Q: What surface does the binder cover on this target, a LAGLIDADG homing endonuclease domain-containing protein from the Patescibacteria group?

Target: MGSRSKINLAYVADFLDGDGSLMFQIKKRKDGALKKRLMATICFYQDTRHERELYWIQQRFGIGCISRRNDGMTELRINGYAQVRDILKKLIPYKSYSPFLV

Starting binder: MNSLEFFLRVENSEPEVKRELYPIFVDVFPDVEEDVSNEEAKRVIEKLKKRVEEAEKKYGVEFDYEQ

Folding the sequences together gives this model.
Amino acid sequence: MGSRSKINLAYVADFLDGDGSLMFQIKKRKDGALKKRLMATICFYQDTRHERELYWIQQRFGIGCISRRNDGMTELRINGYAQVRDILKKLIPYKSYSPFLV
Amino acid sequence: MNSLEFFLRVENSEPEVKRELYPIFVDVFPDVEEDVSNEEAKRVIEKLKKRVEEAEKKYGVEFDYEQ
């Protein structure tokens, strides 16, 4: 929870806002249980020539899969209900003040 | 696909609009397991729909979602 973490998180928030996507789903369970599954995904996109930023984000959270596309873009995909919720909790303090760190 | 299935996707939206969803997601979704009862799922969907509709009205946009 140090100052470095806050600065890094502001950068991640700006990245998600500009070049990312957020997806949420509620699905029926396959095994016939009377429960539903909550699912969530964050994707970050970057030109492959600048993909180091995606690896930096991956290393900071310790999660996610990076893959290169055929069109010169690279993406970091983070799947997981709890993981996405935790990341968004951390980004909330920066949602209104991201320009402050530009 | 049938009943109670819900989908929300946010891409290529205004940054301010996208940021509005962070606290909505956190506030609506409990700190519990990702598998929830049908009744909990129903409550989550109703709450989320209300919060999303409020945001759509506030910013004059339409989110891509299905309930």

A: It covers a strand edge, target Leu22 to Ile26, a neighboring strand and loop around Lys36 and Leu38, and a helical patch including Asp17, Leu88 and Ile92. All structures and binding effects here are model predictions, so experiments could disagree.

Q: Each candidate is compared with the reference, the best binder so far. What is the expected outcome of K18R+F29Y+E33I+E34Q?

A: Binding is predicted to be much weaker. In the reference, binder Lys18 hydrogen-bonds to the backbone of target Leu16, Asp17 and Gly20, while binder Phe29 rests against target Phe24 and Tyr81. The candidate has no reliable placement, so the cause is unclear.

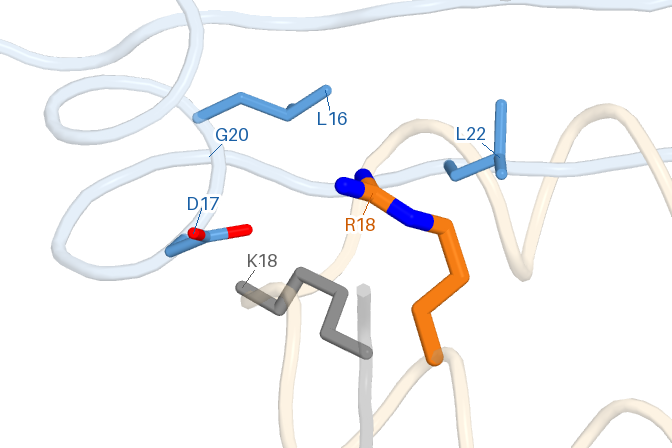
K18R overlaid on the earlier pose near target Leu16, Asp17 and Gly20, with the old side chain gray, the new orange and target residues blue. Only one of the repeated predictions is pictured each time, with dashes for its possible hydrogen bonds; only those that persist from model to model count as bonds in the text.

Q: With S3L+F7L+K18S+Y22L, would predicted binding stay the same?

A: No, it is expected to fall sharply, again without a trustworthy pose. Serine probably cannot reach the backbone groups that binder Lys18 holds, and leucine lacks the hydroxyl that binder Tyr22 offers target Asp17, but neither swap is isolated.

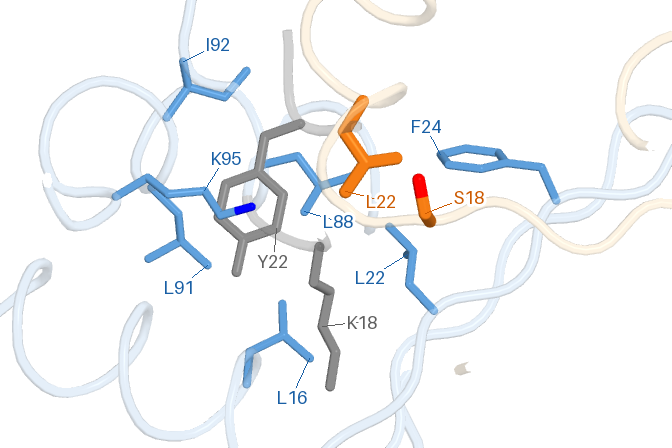
Y22L and K18S near target Leu16, Leu22 and Leu91.

Q: Up, down or flat after L8V+E34P?

A: Flat, as modelled. Binder Val8 keeps the backbone hydrogen bond to target Phe24. Binder Pro34 keeps the one to target Leu38 and adds packing there and on Arg37. Main-chain pairing can survive a new side chain, which may explain the tolerance.

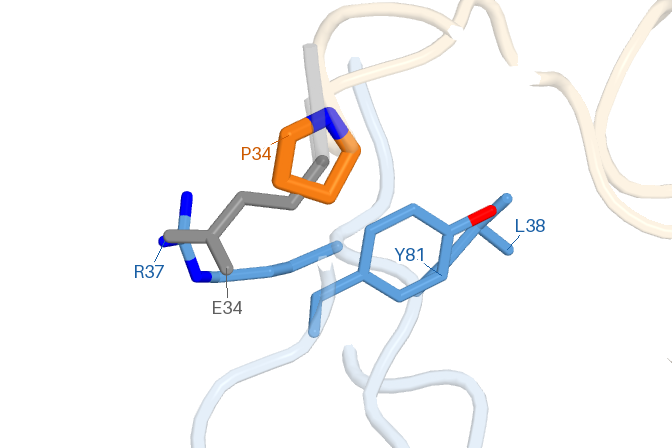
E34P beside target Arg37, Leu38 and Tyr81.

Q: Does L4I+F6W+S13Y+Y22W gain or lose affinity?

A: Neither, in the prediction. In helix 1, binder Trp22 spreads across more of the target's helical patch but gives up tyrosine's hydrogen bond to Asp17. Binder Trp6 keeps target Ile26 and loses Phe24. Gains and losses may cancel, and the starting binder remains the reference.

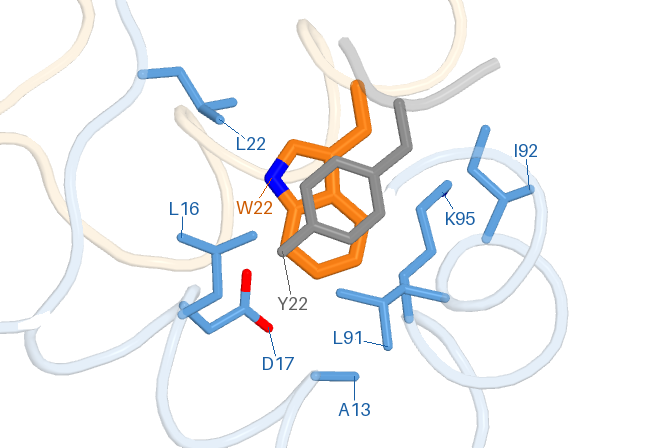
Y22W among target Ala13, Leu16, Asp17, Leu91 and Ile92.

Q: What is expected from L4A+P23K+E33P+N38D?

A: Predicted binding improves, making this the new reference. In helix 2, binder Asn38 only grazes the target, whereas Asp38 forms a salt bridge with target Lys36. Binder Lys23 retains proline's contact with target Ile92, which binder Arg19 and Tyr22 now also reach. The charge pair plausibly helps, though any of the four swaps could contribute.

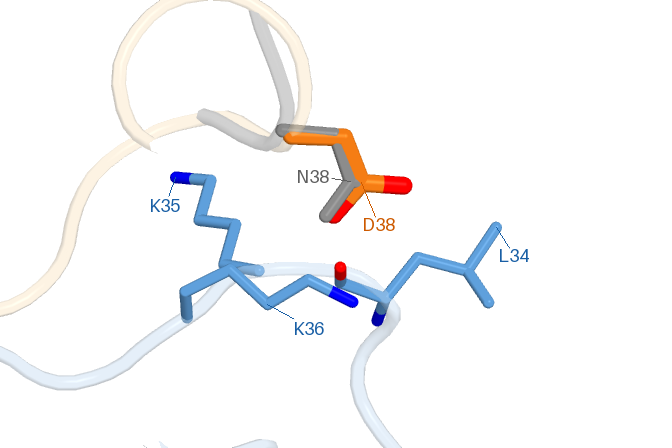
N38D near target Leu34, Lys35 and Lys36.

Q: If S3N+R9V were the only difference, would binding hold?

A: No, it is predicted to decrease. Binder Asn3 merely brushes the target, and on the strand Val9 packs against target Met23, which Arg9 hardly touches in this reference. Binder Arg19 loses its packing on target Ile92, but the contacts offer no clear explanation.

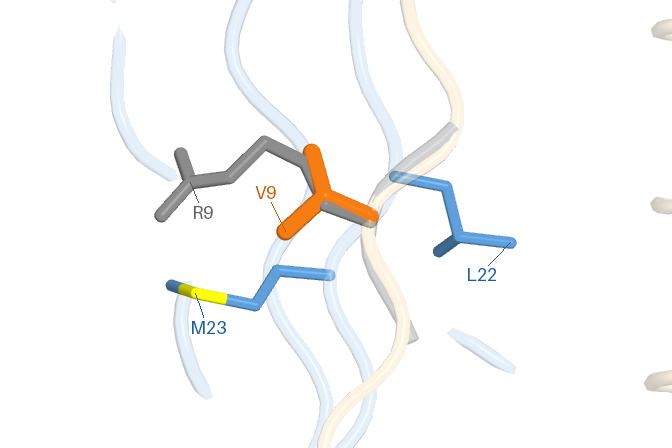
R9V beside target Leu22 and Met23.

Q: Which way does binding move after F6H+E11S?

A: Down, by prediction. Binder His6 preserves the backbone bond to target Ile26 but loses phenylalanine's packing on Phe24 and Ile26. A smaller, more polar ring may suit that greasy surface poorly. Binder Ser11 also makes less contact with target Ser21 than glutamate does.

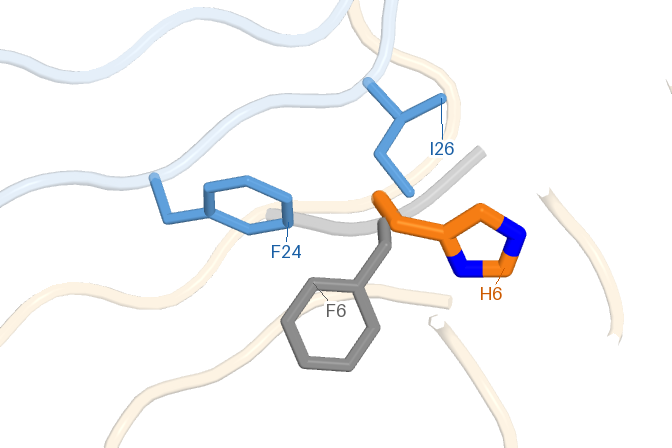
F6H beside target Phe24 and Ile26.

Q: Does F7W+S13L gain or lose affinity?

A: It gains predicted affinity and becomes the reference. The swapped residues hardly explain why: binder Trp7 touches target Met23 and Gln25 more lightly than phenylalanine, and binder Leu13 just skims target Asp17. The benefit may be indirect, since binder Met1 and Val10 now pack against target Met23 and Leu22, respectively.

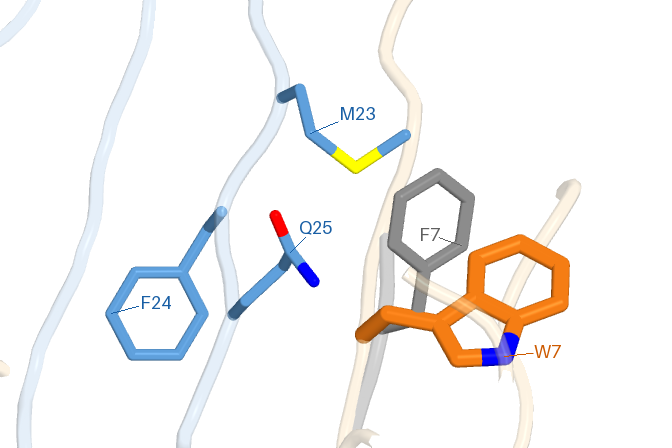
F7W near target Met23, Phe24 and Gln25.

Q: What should we expect from Y22M+F25Y+F29Y+E34D?

A: Binding is expected to diminish. Binder Met22 keeps hydrophobic contact but loses the hydrogen bond to target Leu16's backbone. Binder Tyr25 brings a hydroxyl into largely nonpolar surroundings, Tyr29 loses target Phe24, and the shorter Asp34 drops the salt bridge to target Arg37. Any of these could matter.

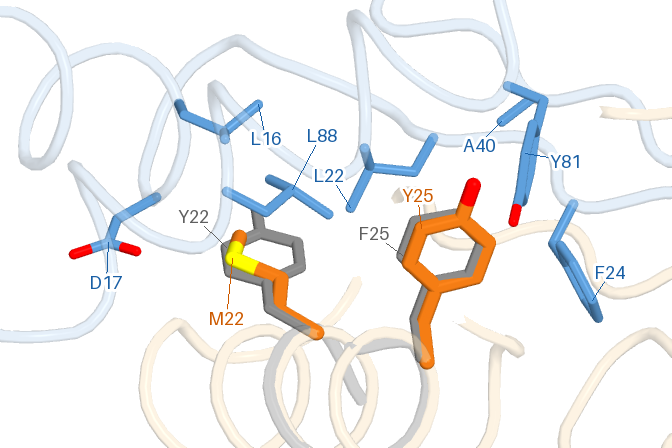
F25Y and Y22M near target Leu16, Leu22, Phe24 and Leu88.

Q: Would binding be unchanged by V10W+R19M+D31Q+E34D?

A: No, a large drop is predicted, with no dependable pose. The swaps remove the charges that pair binder Arg19 with target Asp17 and binder Asp31 with target Lys89. Tryptophan might also crowd the strand where binder Val10 meets target Leu22.

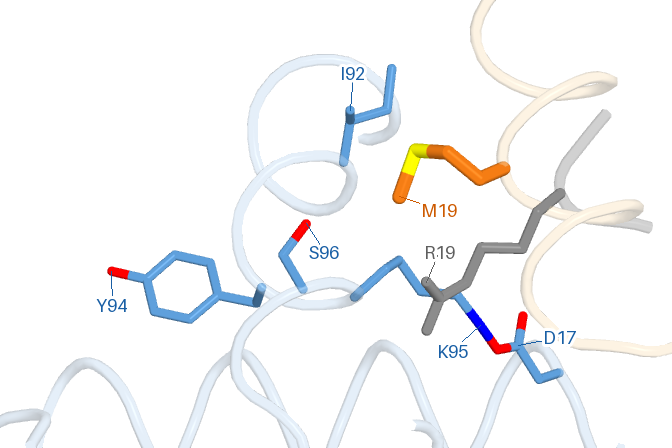
R19M near target Asp17, Tyr94 and Lys95.

Q: Up, down or flat for V26P+L48Y?

A: Far down, in the model. Binder Val26 lies against target Leu88, Lys89 and Ile92, while proline keeps only Leu88 and, lacking an amide hydrogen, may distort helix 1. Binder Tyr48 still meets target Phe24 as leucine does, so proline is the likelier culprit, though unproven.

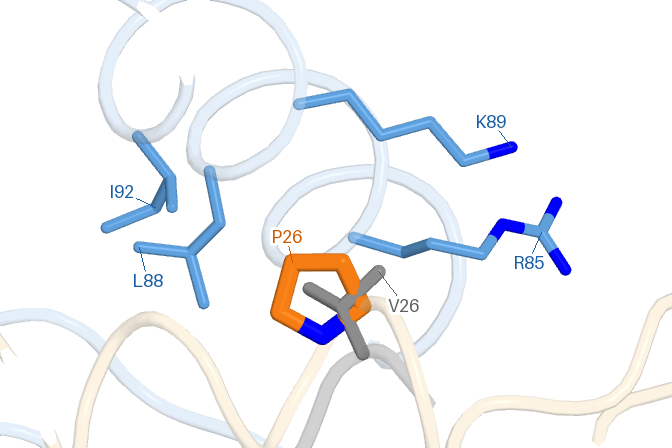
V26P near target Leu88, Lys89 and Ile92.

Q: Is affinity gained or lost with L8I+P15D+R19K+D38N?

A: Much predicted affinity is lost. Binder Asp15 puts a negative charge beside target Asp17, and binder Lys19, although positive, fails to keep arginine's salt bridge there. Binder Asn38 gives up the pairing with target Lys36, and binder Ile8 loses the backbone bond to target Phe24.

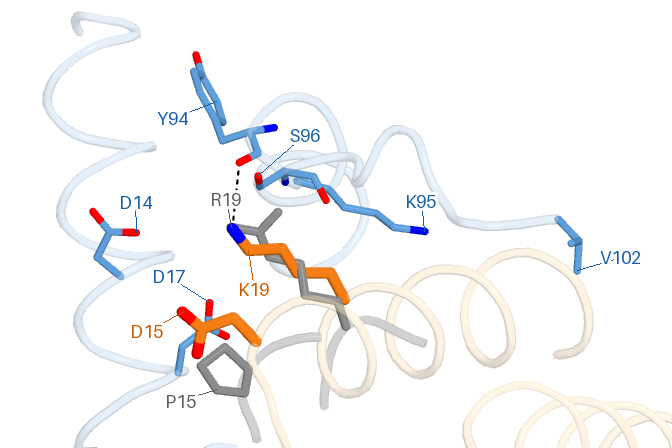
R19K and P15D near target Asp14, Asp17 and Lys95.

Q: What is the likely result of E5K+L8M?

A: Modelled binding is far weaker. Binder Glu5 pairs with target Ile26's backbone and forms a salt bridge with Lys36. Lysine keeps neither, perhaps through charge repulsion. Binder Met8 also loses its bond to target Phe24, suggesting that the paired strands come apart.

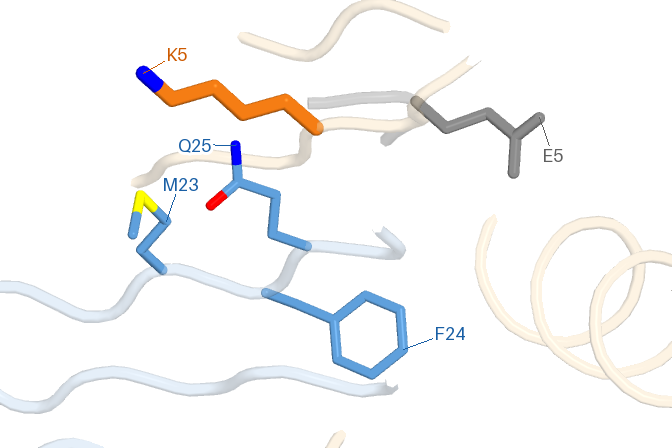
E5K, with the old binder overlaid on the new pose, near target Met23, Phe24 and Gln25.

Q: Would L8F+R9A+R19L+V36A leave binding as it is?

A: No, computed binding falls steeply. Binder Phe8 and Ala9 preserve their strand contacts, but Leu19 cannot make arginine's bonds to target Asp17 and the Tyr94 backbone. Binder Ala36 keeps its backbone pairing yet loses valine's packing on target Lys36 and Leu38. Both losses plausibly contribute.

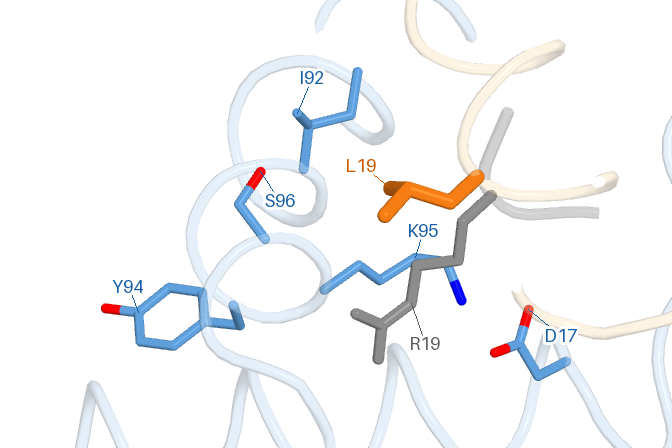
R19L near target Asp17, Tyr94 and Lys95.

Q: Which direction for K18R+R19M+F25Y+L48A?

A: Sharply down, as predicted. Binder Arg18 retains only part of lysine's backbone bonding, and Met19 trades the salt bridge with target Asp17 for packing on Ile92 and Lys95. Binder Tyr25 loses target Tyr81, and binder Ala48 is too short to reach target Phe24. The blame cannot be divided.

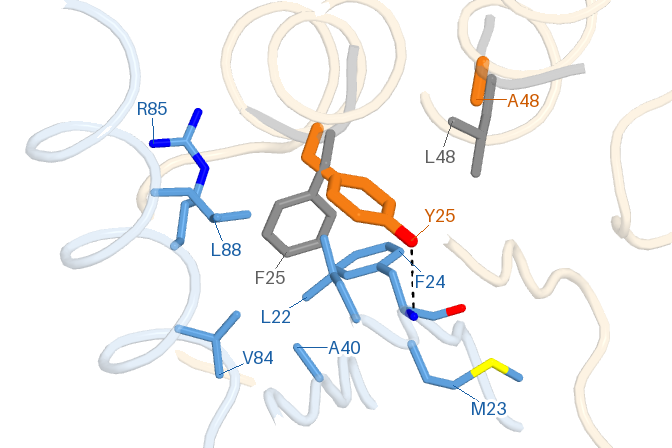
F25Y and L48A near target Leu22, Phe24 and Leu88.

Q: Does S3N+A41V gain or lose affinity?

A: It gains, in the prediction, and becomes the reference. Binder Asn3 now hydrogen-bonds to target Lys28's backbone, extending the pairing. In helix 2, binder Val41 keeps alanine's contact with target Lys36 and also reaches Ile26. S3N also appears alongside R9V, where predicted binding falls, so its value may depend on context.

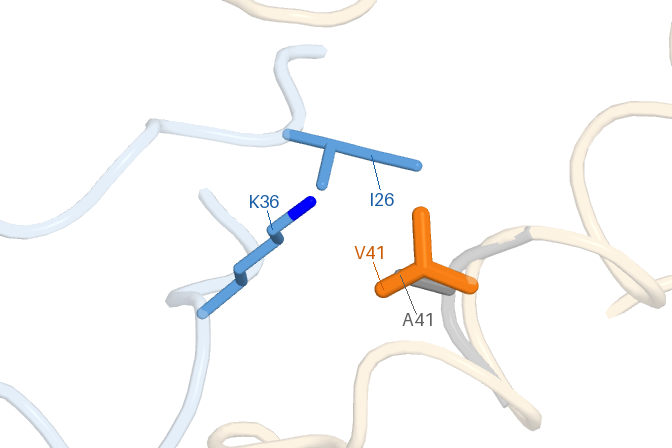
A41V beside target Ile26 and Lys36.

Q: Which design is best overall?

A: That one, carrying S3N+L4A+F7W+S13L+P23K+E33P+N38D+A41V. Its modelled interface is confident, and its predicted binding is far better than the starting binder's.

Final binder: MNNAEFWLRVENLEPEVKRELYKIFVDVFPDVPEDVSDEEVKRVIEKLKKRVEEAEKKYGVEFDYEQ

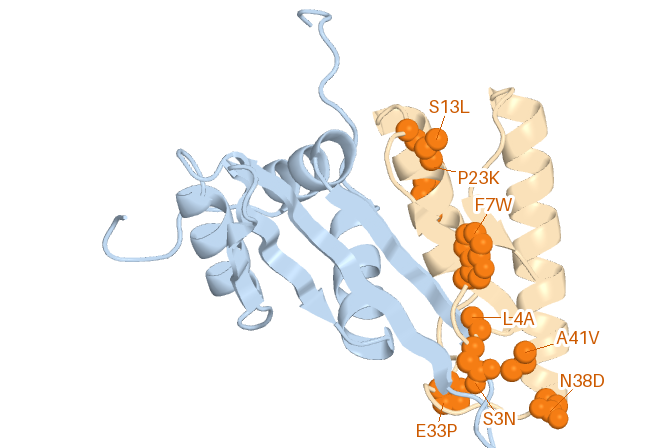
The final complex, with the target pale blue, the binder pale orange and side chains changed from the start as orange spheres.

Q: What does this target want from a binder?

A: The predictions favor backbone pairing from binder residues 3 to 10 along target Leu22 to Lys28, and from binder 34 and 36 with target Leu38 and Lys36. They favor hydrophobic cover for target Phe24, Ile26, Leu88 and Ile92, supplied by binder Phe6, Phe25, Val26, Phe29, Val41, Ile45 and Leu48, with a large aromatic at binder position 22.

They also favor matched charges: binder Lys18 and Arg19 around target Asp17, and binder Glu5 and Asp38 facing target Lys36. Since swaps come in groups, individual roles remain inferences. The models argue against replacing binder Lys18 or Arg19, placing like charges near target Asp17 or Lys36, putting proline at binder position 26, and making the hydrophobic contacts smaller or more polar.